The binder covered a surface formed by the target's N-terminal tail, a short helix, and neighboring strands and loops. The target was a peptidase S24/S26A/S26B/S26C domain-containing protein from Ruminococcus, or possibly one domain of it, and the binder was a helical miniprotein of 94 residues. All structures and outcomes described here were predicted by computation, and none was measured.

Target sequence: MNKPEDIIAKYGFYSAPVHGTSMYPLLIDHKDSVYITFPTKLKKYDVVLFRRNTNQLVLHRILKIKGSKVTMCGDNEFQKEVIDKSQIIGKMSEFSHNNKITKVTSLKFNLYSRFFCLSFPTKKFLFSIIRIHNRFKRKFNPK

Starting binder sequence: QKIVKISDLLSDVEVLNNMMKFLKRRVDKNPSLSKEKRKELLEMFAQVENRYEEIKKEFSSRDETISEEEYKKTLDEMEAMFEEIFNKAFLYLQ

Folding the sequences together gives this model.
């Protein structure tokens, strides 16, 4: 199989289903798909596809850019990872949930990105609200 | 002989099917595309989706591994189908 970077070079985009929970609640494992384009004009809060030194592909959010170093973290995680900018293969431009497309230029996505990922204490608080909501949902719709 | 996990084959063809779905959405949203060209592209999209489902059915009931030759043959088929659709869609959509 061609690498995602080769696919992006050939077709101008790469798309794949979401596998894993590291970008929950933004991206839902086995339900959502992501659409990846060239990694240009990278900004704080962009969601990017990068390759670890172990050759593992990862889709995480940029929390900080300083020179050639980029600090990454999954939305569902509380552990930062510093990578070199050259490890970034592509930038998420859209994602699909329940056949609904959300562009990263949308107000909803940008508000979520800035509030949910403001700080780790903020993220911990918002996850506690999510857990309460999910417990409530199970009580009134148990599946 | 080298062997490949069936899960790797299924993951690779799933990527191609997902890329086809993205392209299909662009075709669906384009108002300047003629009904005839739209119908032609939609039929080609359906062929890719049908082939993807056939591959899933065929390989999901088999052992966990296949030969590298069978992996490459199957994947090259799906890639060729996608590339044909991409080139035709690019021509029609500019």
């Amino acid at each position: 199989m061609n690498k995602p970077e080769d696919i992006i070079a050939k077709y101008g985009f790469y798309s794949a289903p979401v596998h894993g929970t590291s970008m929950y609640p933004l991206l839902i494992d086995h339900k959502d798909s992501v659409y990846i384009t060239f990694p240009t004009k990278l900004k704080k809060y962009d969601v990017v596809l990068f390759r670890r030194n172990t050759n593992q592909l990862v889709l995480h959010r940029i929390l900080k850019i300083k020179g050639s170093k980029v600090t990454m973290c999954g939305d569902n995680e509380f552990q930062k990872e510093v990578i070199d900018k050259s490890q970034i293969i592509g930038k998420m431009s859209e994602f699909s949930h329940n056949n609904k497309i959300t562009k990263v230029t949308s107000l909803k996505f940008n508000l979520y990105s800035r509030f949910f990922c403001l700080s780790f204490p903020t993220k911990k608080f918002l996850f506690s609200i999510i857990r309460i909501h999910n417990r409530f949902k199970r009580k009134f719709n148990p599946k | 002989q080298k062997i490949v996990k069936i899960s790797d084959l299924l993951s690779d063809v799933e990527v191609l099917n997902n890329m086809m779905k993205f392209l299909k959405r662009r075709v669906d949203k384009n108002p300047s595309l003629s009904k005839e060209k739209r119908k032609e592209l939609l039929e080609m999209f359906a062929q890719v989706e049908n082939r993807y489902e056939e591959i899933k059915k065929e390989f999901s009931s088999r052992d966990e591994t296949i030969s590298e030759e069978e992996y490459k043959k199957t994947l090259d088929e799906m890639e060729a189908m996608f590339e044909e659709i991409f080139n035709k869609a690019f021509l029609y959509l500019q």

The binder's first helix lay across the target strand running from Y14 to P17 and reached toward target Y35, E94 and I101. Its third helix faced target M1 and the short helix bearing K10 and Y11. Each step made one replacement in the parent, meaning the best design up to that point, and was judged against it.

The first step, F86Y, left computed binding about the same. In the binder's third helix, F86 had rested against target Y11 and F13. Tyrosine stayed against Y11 and added a hydrogen bond to its backbone, but lost contact with F13. The polar gain may have offset the nonpolar loss, and the parent was retained.

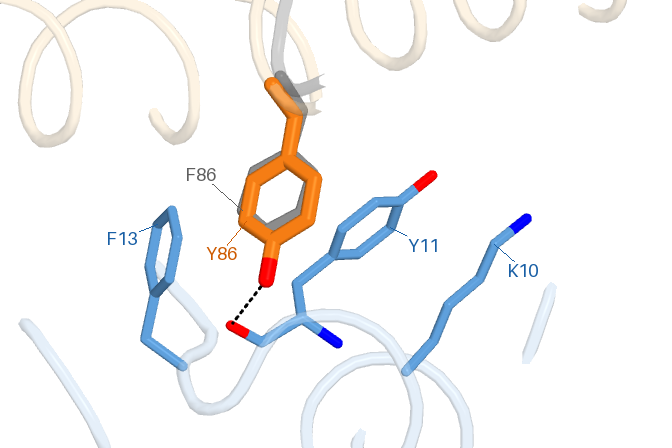
F86Y is shown with target K10, Y11 and F13, with the old side chain in gray, the new one in orange and target residues in blue. Throughout, dashed lines are the polar contacts of just the one model drawn; a bond that most other predictions lack is treated as absent in the text.

With L75Y, computed binding went up. This third-helix leucine had touched target M1, whereas tyrosine lay against target N2. Elsewhere, binder E79 gained a hydrogen bond to target Y11, and binder Y71 lost one to the backbone of M1. The larger ring may have suited the target's tail better, although the benefit could also have come from the rearrangement around it. This variant became the parent.

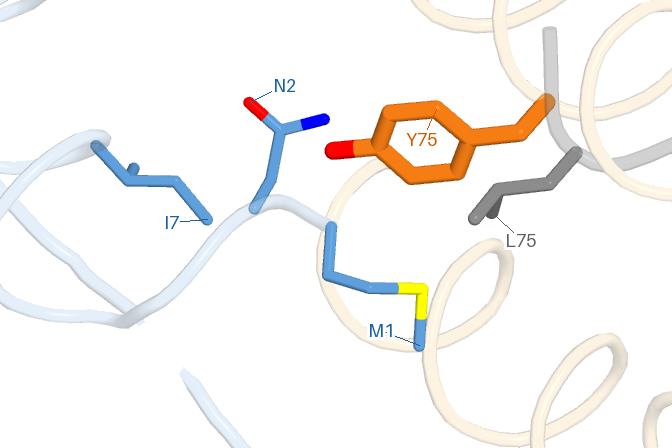
L75Y is shown with target M1, N2 and I7.

E53L made no appreciable difference to predicted affinity. The position lay in the binder's second helix, where neither glutamate nor leucine made lasting contact with the target. Exchanging a charge for a hydrocarbon there had no obvious way to affect the interface, and the replacement was dropped.

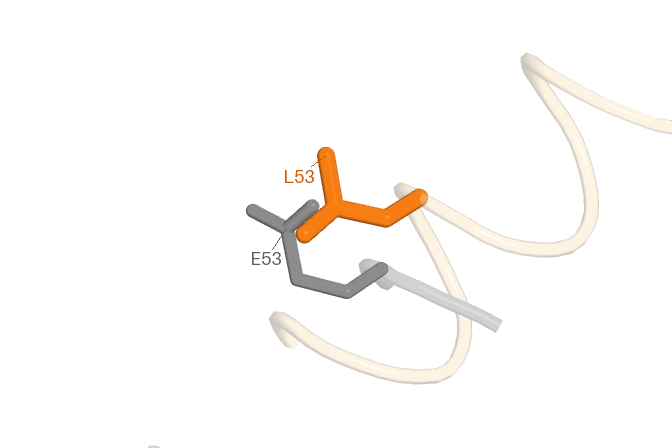
E53L is shown with no target residue near enough to be drawn.

After V15E, predicted affinity was much lower. Valine in the binder's first helix had sat against target Y14. Glutamate kept that contact, formed a hydrogen bond to Y14 and reached target S15 and A16, while binder R25 gained a salt bridge to target E94. However, binder N18, M19 and L23 lost contact with target S15, Y14 and F13, respectively. Enclosing a carboxylate costs it favorable interactions with water, and that penalty, together with the disturbed packing, probably outweighed the new bonds. Valine was kept.

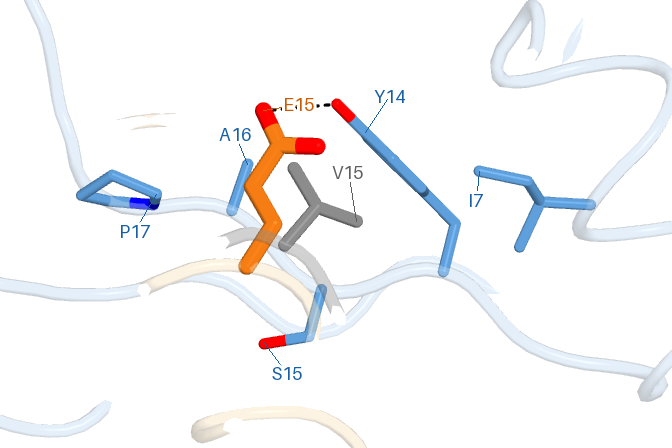
V15E is shown with target I7, Y14, S15, A16 and P17.

M19K sent computed binding sharply down. From the first helix, methionine had nestled among target I7, Y11, F13, Y14 and S15, a largely hydrophobic and aromatic cluster. The lysine variant could not be placed reliably on the target, so its contacts were unknown. Lysine is similarly long and flexible, which suggested that its charge was what this site could not accommodate. The parent stood.

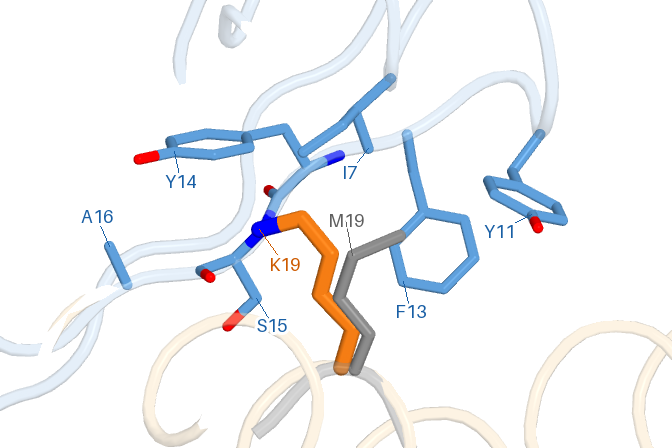
M19K, laid onto the earlier design's pose, is shown with target I7, Y11, F13, Y14, S15 and A16.

The F82Y variant was inferior by the score and was discarded. Phenylalanine and tyrosine both lay against target Y11 from the third helix, so the contacts did not explain the decline. One possibility was that the added hydroxyl entered a sheltered space without finding a hydrogen-bonding partner.

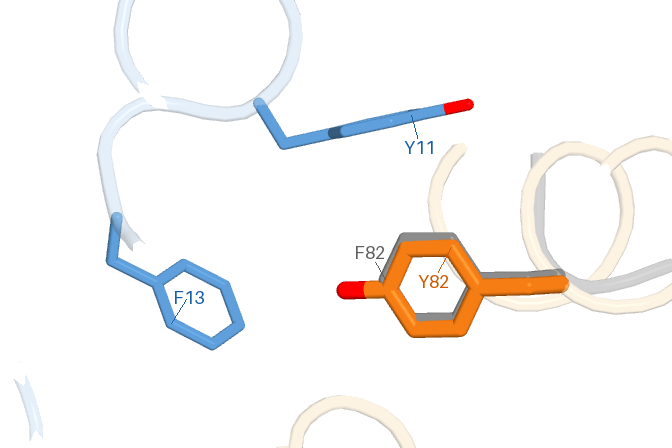
F82Y is shown with target Y11 and F13.

For E83A, predicted affinity was lower. This third-helix glutamate had formed a salt bridge with target K10 and leaned against target Y11. Alanine, short and uncharged, lost the bridge and only grazed the ring. Either loss could have contributed, since a glutamate offers both a charged tip and a nonpolar stem. E83 remained in the parent.

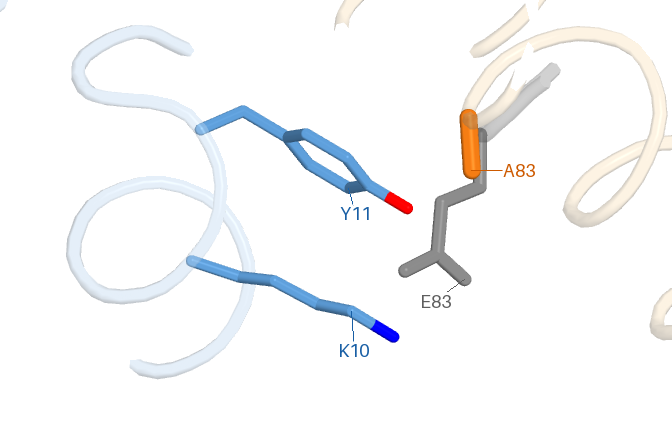
E83A is shown with target K10 and Y11.

E79A left computed binding essentially unchanged. One helical turn from binder E83, E79 had made a salt bridge with target K10 and a hydrogen bond to target Y11, and alanine kept neither. Binder E83 also lost its contact with Y11, while binder E14 gained a hydrogen bond to target H19. Two glutamates paired with the same lysine thus appeared to be of unequal value, perhaps because E83 could satisfy its charge alone. The parent was unchanged.

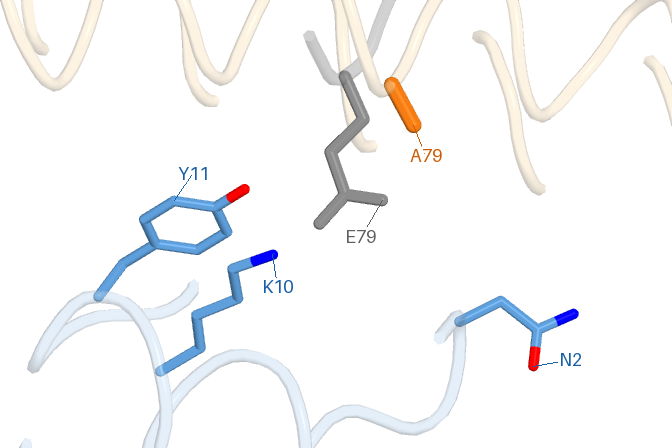
E79A is shown with target N2, K10 and Y11.

S11F raised predicted affinity. The small serine in the binder's first helix had made no persistent contact with the target, but phenylalanine reached target P17 and H19. Aromatic rings pair well with the rings of proline and histidine, so the gain probably came from covering additional surface at the edge of the interface. S11F was carried forward alongside L75Y.

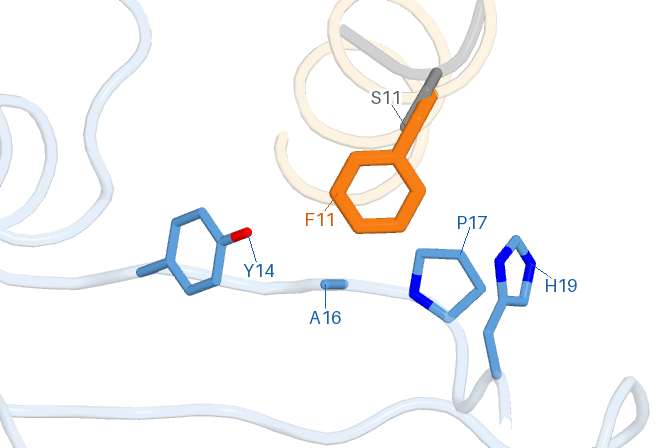
S11F is shown with target Y14, A16, P17 and H19.

The E79I variant was level with the new parent by the score and was not adopted. Isoleucine gave up the glutamate's bonds to target K10 and Y11 and merely brushed target M1 and Y11. Binder E83 again lost contact with Y11. As with alanine, the polar bonds at this position seemed dispensable, and a branched hydrocarbon offered no advantage.

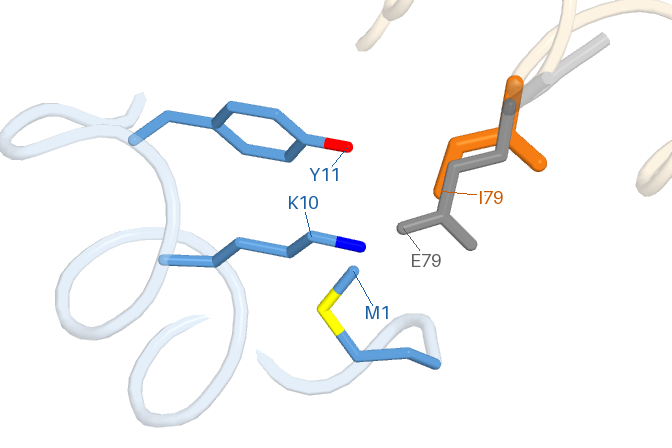
E79I is shown with target M1, K10 and Y11.

With E14W, computed binding went down. Glutamate in the binder's first helix had touched target P17, and tryptophan extended that footprint to target A16 and S33. The wider contact did not account for the result. The bulky indole may have fitted awkwardly against the strands, or the lost negative charge may have mattered. The parent kept its glutamate.

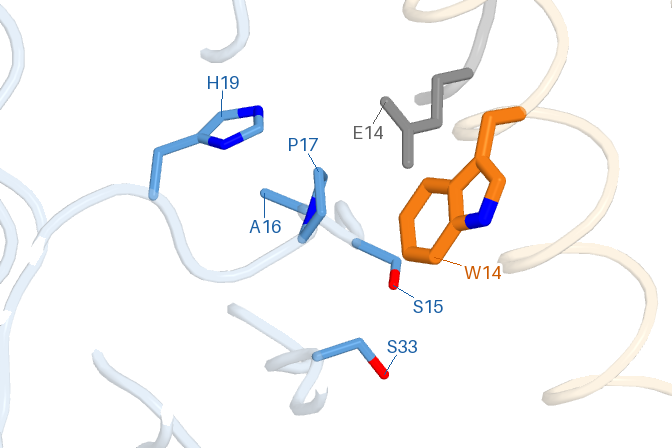
E14W is shown with target S15, A16, P17, H19 and S33.

The N18T variant was superior by the score. Asparagine in the first helix had formed a hydrogen bond to target S33, whereas threonine settled against target S15 and A16. One turn along, binder F22 gained contacts with target S15, S33 and V34, and both it and binder L23 lost contact with target F13. The compact threonine may have let the helix and its F22 ring sit more snugly on the strands, repaying the lost hydrogen bond. N18T joined S11F and L75Y in the parent.

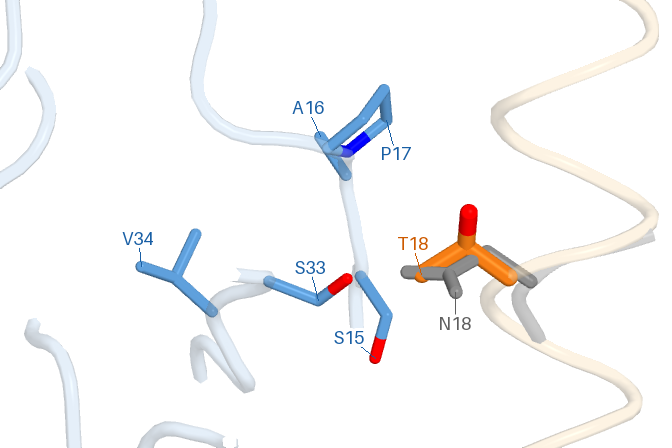
N18T is shown with target S15, A16, P17, S33 and V34.

F86Y, tried on this updated parent, left predicted affinity about where it was. Tyrosine once more traded contact with target F13 for a hydrogen bond to the backbone of target Y11, while staying against that residue. Binder R25 also gained a hydrogen bond to target S96. The two rings appeared interchangeable in both backgrounds, and phenylalanine stayed.

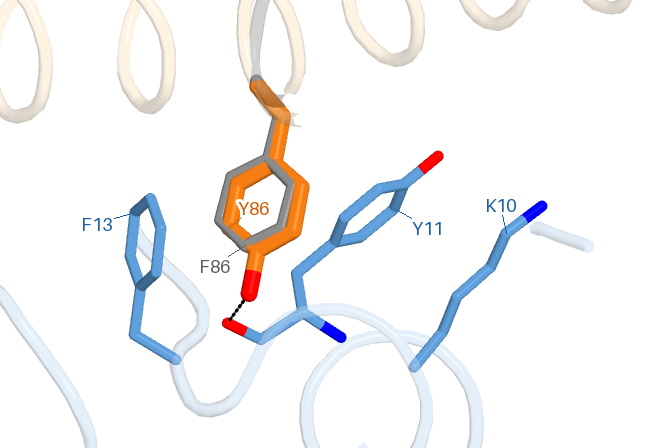
F86Y is shown in the updated parent with target K10, Y11 and F13.

R26V lowered predicted affinity. The first-helix arginine had lain along target Y35 and formed a salt bridge with target E94, and valine reached neither. Binder F22 also slipped from target S15, S33 and V34 back to F13, while binder E83 gained a packing contact with target K10. The long, positively charged side chain probably helped hold this end of the helix in place, and it was retained.

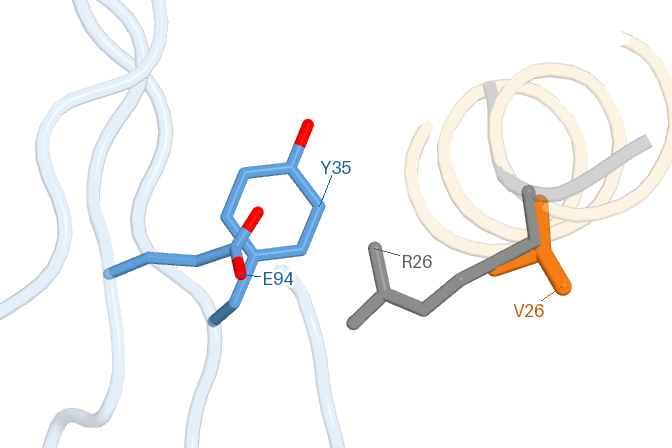
R26V is shown with target Y35 and E94.

Computed binding held roughly steady with R25Y. This neighboring arginine in the first helix had donated a hydrogen bond to the backbone of target N99 and rested against target I101. Tyrosine preserved only the I101 contact, and binder F22 gained one with target S96. The hydrogen bond seemed to be worth little on balance, and the parent stood.

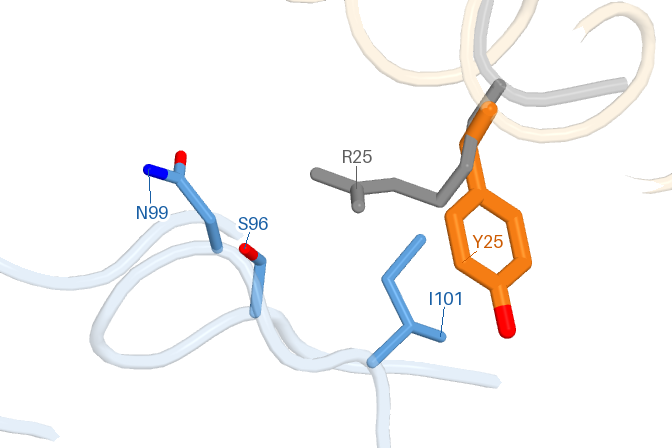
R25Y is shown with target S96, N99 and I101.

R25A produced no clear change in predicted affinity. Alanine lost the bond to target N99 and scarcely reached target I101, while binder F22 again picked up target S96. Since arginine, tyrosine and alanine fared alike, neither charge nor bulk appeared necessary at binder position 25. The replacement was not carried forward.

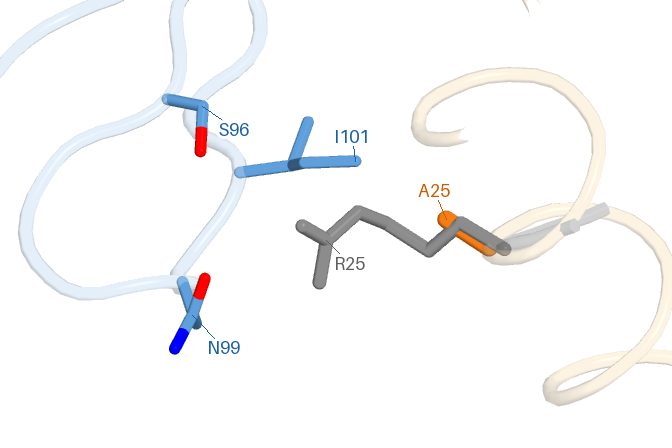
R25A is shown with target S96, N99 and I101.

The E79L variant was comparable to the parent by the score. Leucine exchanged the glutamate's bonds to target K10 and Y11 for contact with target M1, and binder E83 took up a hydrogen bond to Y11. Together with alanine and isoleucine, this suggested a tolerant position whose interactions were easily spared or replaced. Glutamate stayed.

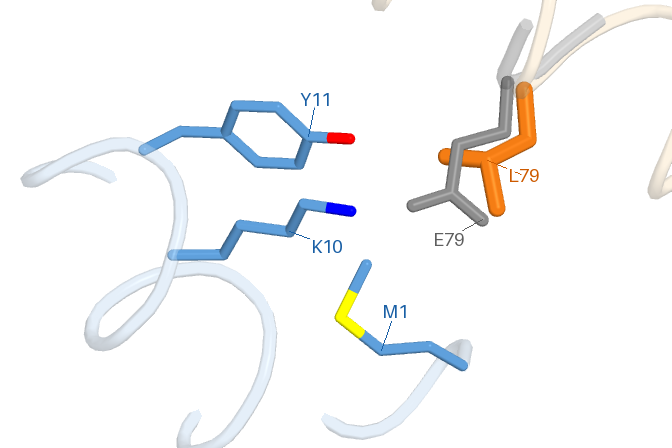
E79L is shown with target M1, K10 and Y11.

Y71F had little effect on computed binding and was not kept. Removing the hydroxyl from this third-helix ring abolished a hydrogen bond to target N2 and left only a glancing contact. Binder D12 gained a packing contact with N2, and binder R25 a hydrogen bond to target S96. The lost bond probably contributed little, as is common where water can readily substitute.

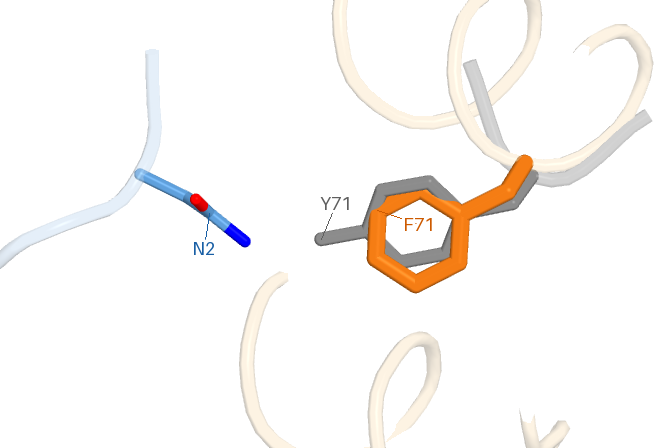
Y71F is shown with target N2.

The best design overall was S11F/N18T/L75Y. Its predicted affinity was much higher than that of the starting binder, and its interface was modelled with confidence.

Final binder sequence: QKIVKISDLLFDVEVLNTMMKFLKRRVDKNPSLSKEKRKELLEMFAQVENRYEEIKKEFSSRDETISEEEYKKTYDEMEAMFEEIFNKAFLYLQ

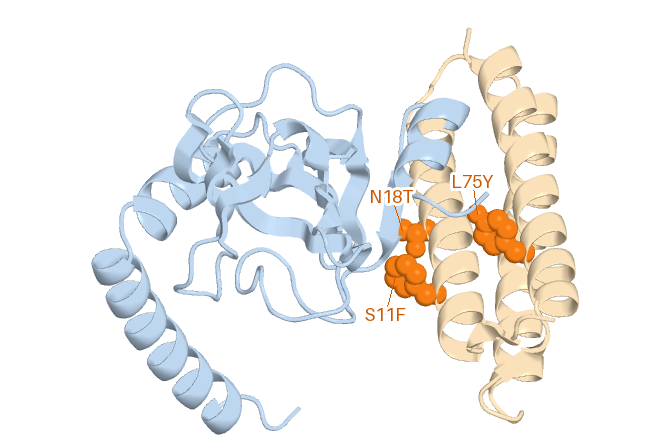
The final complex is shown with the target in pale blue, the binder in pale orange and the side chains that differ from the start as orange spheres.

The predictions favored a binder with an uncharged, closely fitted center. Binder M19 occupied the cluster around target I7, Y11 and F13, with V15 and a compact threonine at position 18 against the adjoining strand. Binder F22, though never varied, spanned target S15, S33, V34, Y35 and I101. Binder position 82 preferred phenylalanine to tyrosine against target Y11, whereas position 86 accepted either. At the edges, aromatic rings were favored at binder position 11, over target P17 and H19, and at position 75, beside target M1 and N2.

Two long, charged side chains were also favored: binder R26 opposite target E94 and Y35, and binder E83 opposite target K10 and Y11. Binder positions 25, 53, 71 and 79 tolerated the replacements tried, even where polar bonds were lost. The changes to avoid, according to the predictions, were tryptophan at binder position 14, a hydroxyl on the ring at 82, short nonpolar residues at 26 and 83, and above all a charge in the center, whether glutamate at 15 or lysine at 19.